The starting design is a 91-residue minibinder that lays its first strand along a strand of the target, an Asp23/Gls24 family envelope stress response protein from Microbacterium, and rests side chains on the neighboring target helix. All structures here are computed rather than measured, as is every judgment that a change strengthens, weakens or preserves binding.

Target sequence: MSTPLTSTGLSPIVRGVAGVTDAYSPRPALTQVADMATAALRGAAVPPPEVVVETAGDVVSVSTRIAVDRAASAADVARGVADALLDQLPDGATVSVDVGRIS

Starting design: SEEAFDRAIKLIDRLQEEVSEEGIEFRFKFIFRSDKRGRPRAIGVTIRVDEFDEEIRRLLRPLVERLKKKFGRVRVEEEEGGRLSLRIEAA

Co-folded model of the target and the binder:
């Protein structure tokens, strides 16, 4: 059994990493509004994806945005997220982790 | 490479510690790929500083110069609204 390479399948993996306090869509807010409006015109109600999977040819790229505990290292938590996601991905995939809410 | 990743982590931890004391907010974007042993290896780090002005830019200048000396590929880009973006790329 494999984890679906979609926001629904990957989001729980991201949220389960130690130090992650929340997950958000990596897309800009205006892009998210446009995507939601387009989906509504097609009759689909889809929440903004917390994990975006893109495939260009043979290369799989996964992006997410996370909030990190103020006491935790942003780099260490981001590496933990990448480790968990890469376990689900084919060799050669890339993972982009955008860390917000460091204060 | 592995050394670039370790250096990026150390510098990011130091920057986060220093700028938190000054009230400056950093946003980080890390890009990873699996190495031959299956471990995540950082191949890019972007650091963005939002809502800063000339005073904050002056405070950050010594740190940016240290980053440029430590890493071979550091790009400094000023985005719309006076935001600063630092990109560190591991070979």

Binder residues F28, F30 and F32 form backbone hydrogen bonds with target V99, V97 and V95, respectively. The rings of F30 and F32 cover an alanine-rich face of the target helix. From the binder's first helix, I9 touches target A75 and D13 hydrogen-bonds to target S73. Every mutation is in the binder, and each mutant is built on and compared with the incumbent, the best design so far.

The first mutant combines F30→Y, F32→L and R33→G. F30 touches target A74, A75, A78 and V99, F32 touches target A78, R79 and A82, and R33 rests on target T94. Of the two designs, the incumbent is predicted to be by far the better binder. The mutant has no reliable placement. A hydroxyl in a nonpolar patch, reduced packing or a flexible glycine in the strand could each contribute.

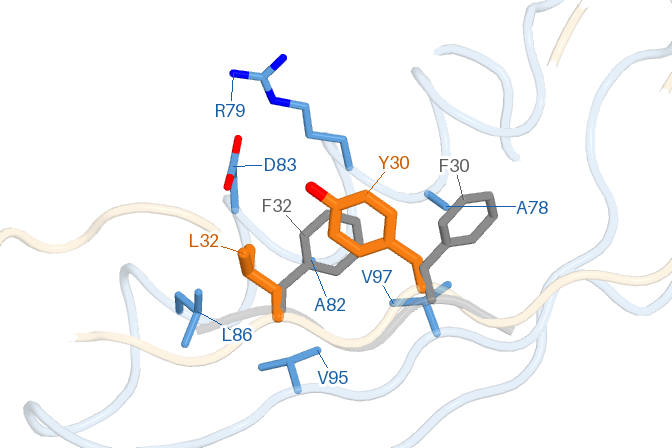
F30→Y and F32→L near target A78, R79, A82 and V97, with old side chains gray, new ones orange and target residues blue. Throughout, dashed lines are the polar contacts of just the one model drawn; the text follows the consensus of the predictions, so the two can differ.

F32→W alone enlarges the ring lying against target A78, R79 and A82. If tested, it is expected to come out far behind the incumbent. No dependable bound structure emerges, so contacts cannot explain the loss; the indole may be hard to accommodate in this particular background.

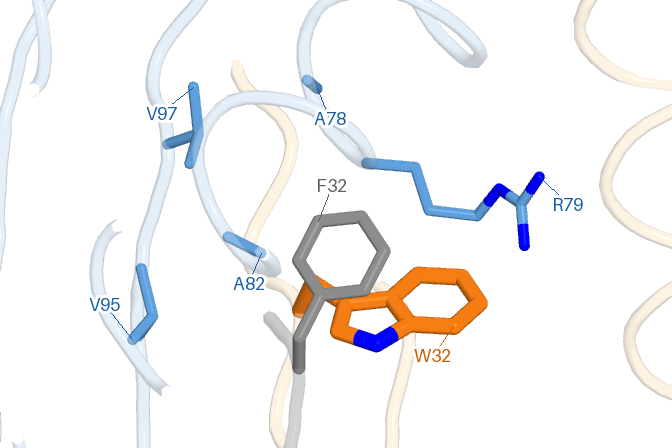
F32→W, with the mutant laid onto the earlier design's pose, beside target A78, R79 and A82.

I9→R, R27→E and A91→N change a contact with target A75, a positive charge near target R65, and a terminal residue with no steady partner. The mutant is predicted to bind about as well as the incumbent, which stays. R9 and E27 form salt bridges with target D76 and R65, respectively. However, E27 also approaches the acidic target D98, which loses its bridge to binder R48, so gains and costs may cancel.

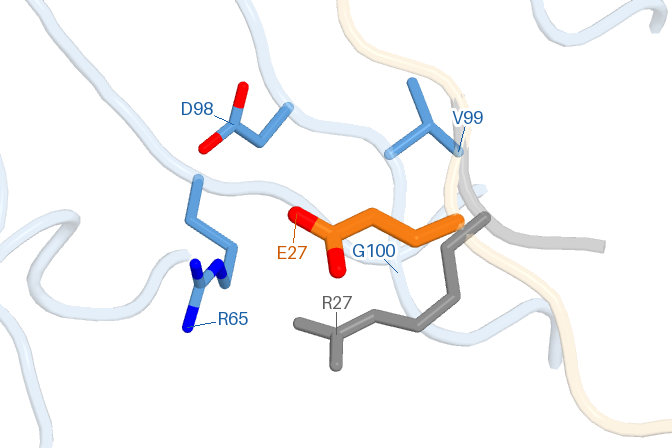
R27→E near target R65, D98 and G100.

Next come I9→K, F32→W and S34→R. I9 touches target A75, F32 covers target A78, R79 and A82, and S34 only grazes target L86 and A93. Between mutant and incumbent, the better predicted binder is the mutant, and all three mutations are carried forward. K9 keeps the contact with target A75 and forms a salt bridge with target D76. W32 lies against target R79, A82 and V95, while R34 reaches across target L86 to pair with D87. Since F32→W fares badly alone, the new charge pairs plausibly support the larger ring, though their separate contributions are unknown.

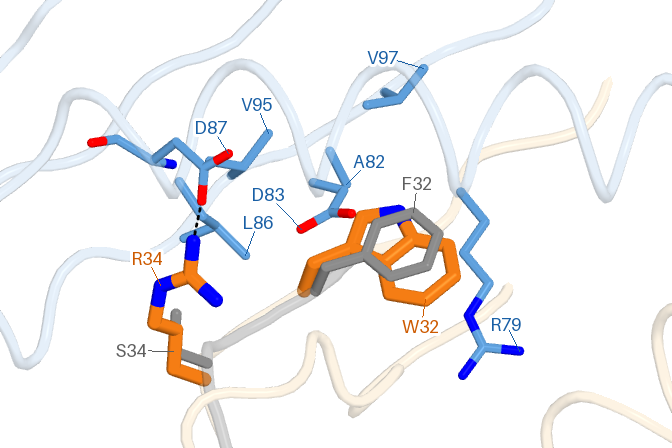
F32→W and S34→R with target R79, A82, L86, D87 and V95.

D13→T, F28→N and I31→Y are made together. D13 hydrogen-bonds to target S73, F28 now covers target A74, A75 and V99, and I31 skims target V95 and S96. In a test, this mutant is expected to trail the incumbent by a wide margin. Its position on the target is unresolved. A polar amide probably suits the nonpolar patch poorly, although losing the aspartate may also matter.

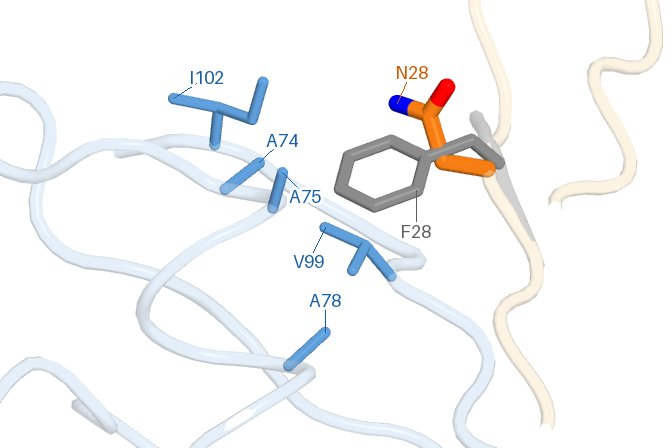
F28→N among target A74, A75, A78, V99 and I102.

R27→E alone reverses the charge of a residue resting on target G100. Predicted binding is about the same as the incumbent's, and the mutation is not kept. E27 retains that contact and pairs with target R65, but again sits near target D98. With opposite target charges so close together, attraction probably comes with offsetting repulsion.

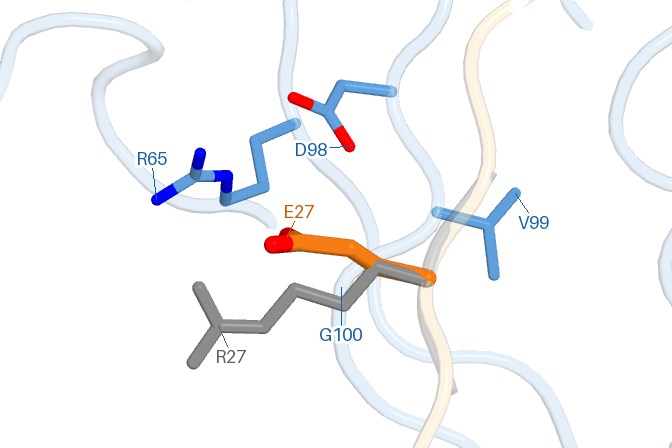
R27→E beside target R65, D98, V99 and G100.

F5→L, F28→Q and R34→N alter separate parts of the interface. F5 touches target A75 and R79, F28 covers target A74, A75 and V99, and R34 engages target L86 and D87. Of the pair, the incumbent is computed to bind far better. The mutant cannot be placed with confidence. Likely costs include a polar group at position 28 and the loss of the charge that pairs with target D87.

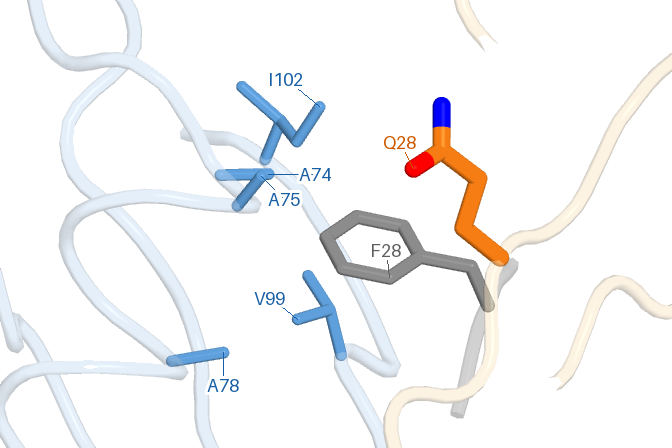
F28→Q near target A74, A75, A78 and V99.

F30→I replaces a ring that touches target A75, at a position whose backbone pairs with target V97. If tested, the mutant is expected to come out ahead, and it becomes the incumbent. I30 keeps the backbone bond but gives up the side-chain contact. Meanwhile binder F28 reaches target A78 and binder K9 hydrogen-bonds to target S73, although binder E2 loses a salt bridge with target R79. The smaller, β-branched side chain may favor the strand conformation and let its neighbors settle against the helix.

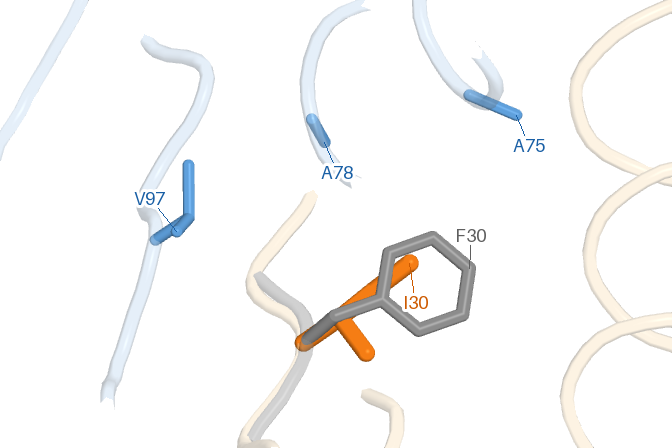
F30→I with target A75, A78 and V97.

I12→M, R27→K and F28→Y follow. I12 touches target A75, R27 touches target G100, and F28 spans target A74, A75, A78 and V99. The mutant is predicted to bind much less avidly than the incumbent. M12 and K27 keep the old contacts, with K27 near the like-charged target R65. Y28 holds target V99 but loses the alanines, suggesting that its hydroxyl fits poorly against this nonpolar surface.

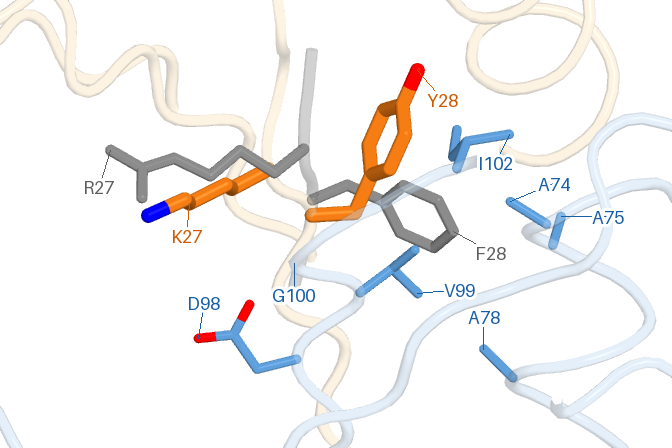
F28→Y and R27→K near target A74, A75, A78, V99 and G100.

K29→E reverses the charge of a side chain lying against target D98. Neither design is predicted to be clearly the better binder, so K29 stays. E29 still touches target D98 and adds a hydrogen bond to target S96, which may compensate for bringing two carboxylates together.

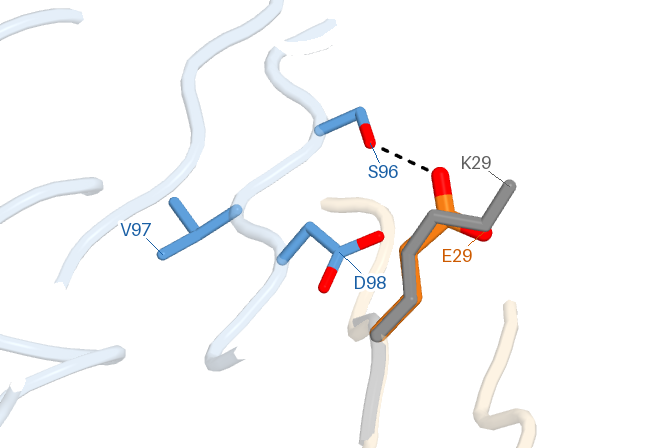
K29→E across from target S96, V97 and D98.

Another mutant carries Q16→N, I30→M and P40→V. Q16 hydrogen-bonds to the target backbone at R70, A72 and A74 and touches target I102; I30 pairs with target V97; P40 rests on target D83 and L86. A test is expected to put the mutant far behind the incumbent. M30 and V40 preserve the old contacts, and V40 adds a backbone hydrogen bond to target R79. N16, however, only brushes target R101. Its shorter side chain probably cannot reach the backbone that glutamine binds, though the other mutations may share the cost.

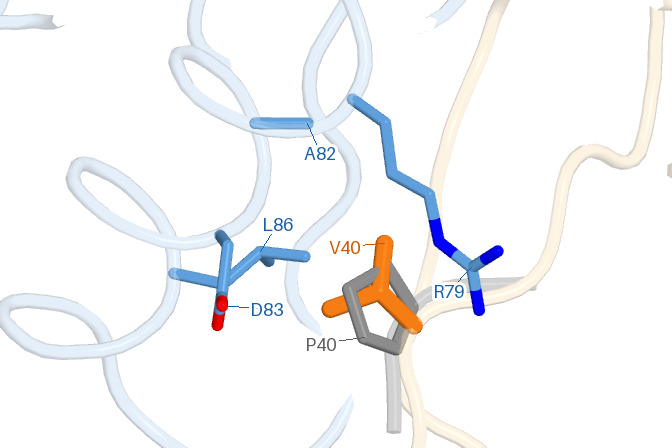
P40→V beside target R79, A82, D83 and L86.

K9→A, K29→F and R33→L exchange positive residues for nonpolar ones. K9 engages target S73, A75 and D76, K29 touches target D98, and R33 lies loosely near target T94. This mutant is predicted to bind far more weakly than the incumbent. F29 and L33 rest on target D98 and T94, respectively, but A9 scarcely reaches target A75. Losing the salt bridge and hydrogen bond of K9 is a plausible cause.

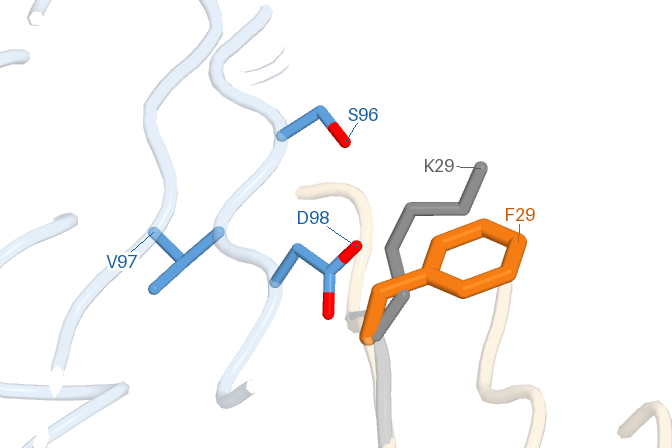
K29→F with target S96, V97 and D98.

F5→W, G23→D and F28→I are introduced together. F5 touches target A75 and R79, G23 sits in a loop without a steady partner, and F28 covers target A74, A75, A78 and V99. Of the two designs, the mutant is by far the better predicted binder, and it becomes the incumbent. Neither W5 nor D23 makes a lasting contact, while I28 keeps the backbone bond and packing with target V99. Binder I30 now reaches target A75, and binder W32 reaches target A78. A compact, nonpolar residue at 28 may let the strand seat better, but no single mutation can be credited.

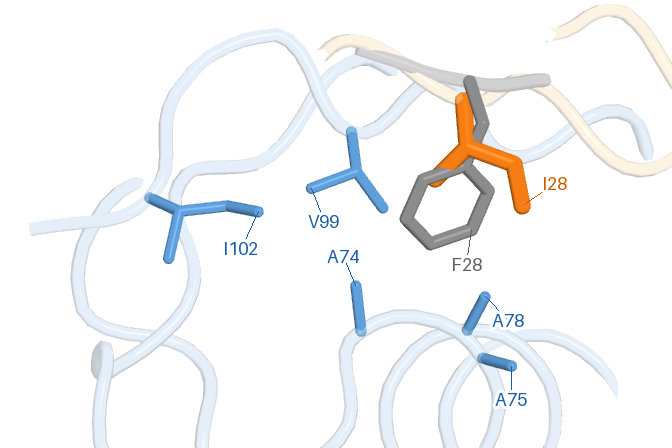
F28→I among target A74, A75, A78, V99 and I102.

S20→L, R27→E and K29→L come next. S20 grazes target R70, R27 lies on target G100 near R65, and K29 touches target D98. If tested, the mutant is expected to fall far short of the incumbent. L20 meets target I102 and L29 covers target S96 and D98, while binder I30 loses target A75. E27 approaches target D98 with no compensating bridge to target R65, a repulsion that removing the nearby lysine may worsen.

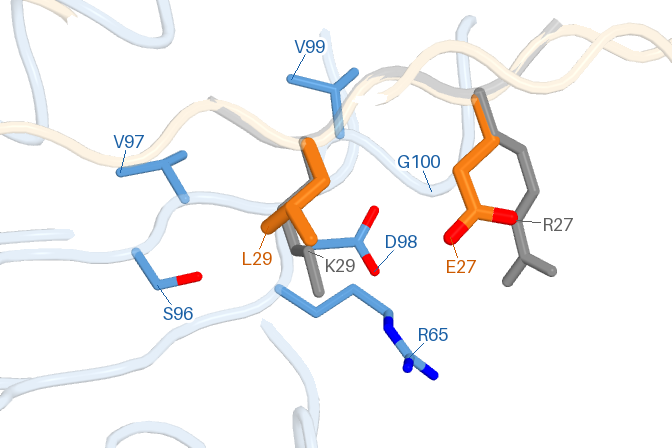
R27→E and K29→L near target R65, S96, D98 and G100.

A4→L, K9→R and R27→E form another combination. A4 has no regular contact, K9 touches target A75 and pairs with target D76, and R27 rests on target G100. Binding is predicted to be much weaker than the incumbent's. R9 keeps target A75 but lacks the salt bridge, and E27 sits unpaired near target D98. Both mutations were tolerated in the starting design, where they formed bridges, so their effect probably depends on the background; L4 may also contribute.

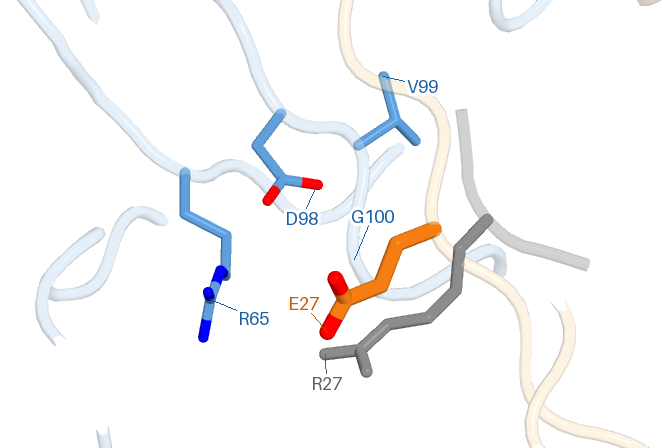
R27→E with target R65, D98, V99 and G100.

D13→G, R27→Q and R33→H each replace a charged residue. D13 hydrogen-bonds to target S73 near D76, R27 touches target G100 near R65, and R33 has only glancing contacts around target T94. The predictions strongly favor the incumbent as the better binder of the two. The mutant yields no trustworthy complex. Glycine removes the side-chain hydrogen bond and may loosen the binder helix, perhaps outweighing any relief of charge repulsion.

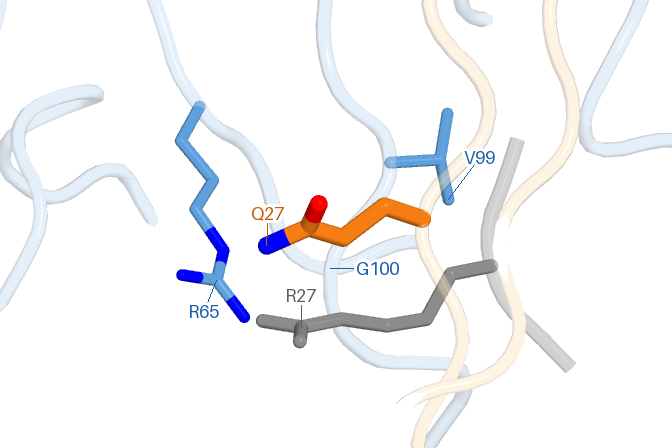
R27→Q beside target R65, V99 and G100.

R83→L changes a binder loop residue with no persistent target contact. In a test, the mutant is expected to come out far behind the incumbent. L83 also makes no steady contact. Elsewhere, binder W5 gains target A75 and R79, binder E2 pairs with target R79, and binder I30 loses target A75. These shifts hint at an indirect change in seating, but do not explain so large a loss.

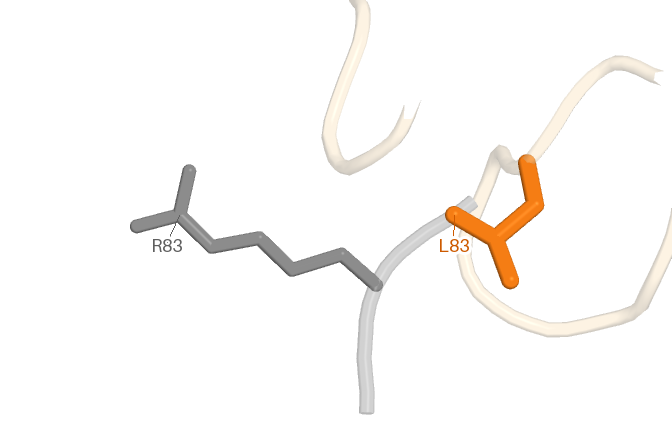
R83→L, with the old binder laid onto the new pose and no target residue close enough to be drawn.

The best design overall carries F5→W, I9→K, G23→D, F28→I, F30→I, F32→W and S34→R. It is predicted to bind far better than the starting design, and its interface is modelled with confidence.

Final design: SEEAWDRAKKLIDRLQEEVSEEDIEFRIKIIWRRDKRGRPRAIGVTIRVDEFDEEIRRLLRPLVERLKKKFGRVRVEEEEGGRLSLRIEAA

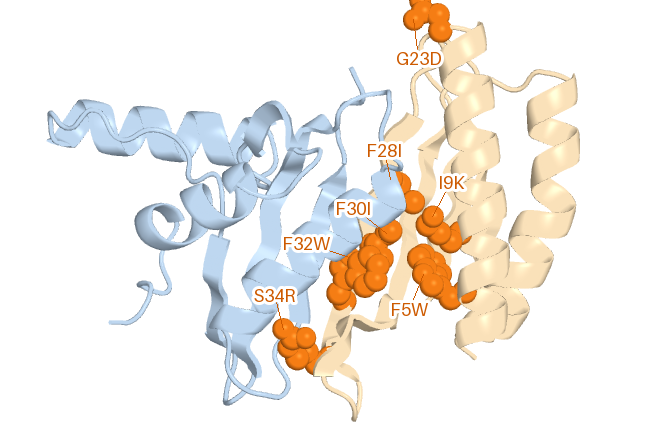
The whole final complex, with the target pale blue, the binder pale orange and side chains that differ from the start as orange spheres.

The predictions favor a binder strand whose positions 28, 30 and 32 pair with the backbone of target V99, V97 and V95 and carry nonpolar side chains. Isoleucine suits 28 and 30, although only the gain at 30 is isolated. Tryptophan at 32 covers target A78, R79 and A82, but is favored only alongside K9 and R34. These positive residues meet the acidic side chains of the target helix, K9 at D76 and R34 at D83 and D87. The favored design also keeps D13 for target S73, the reach of Q16 for the target backbone at A72 and A74, and P40 against target R79 and D83.

The predictions disfavor combinations that put an amide or hydroxyl at binder position 28, shorten the side chains at 9, 13, 16 or 34, or introduce glycine into the contacting helix or strand. Charge reversal alone at 27 or 29 brings no predicted gain, probably because target D98 is close by. Binder R83 is best retained, even though it makes no steady contact with the target.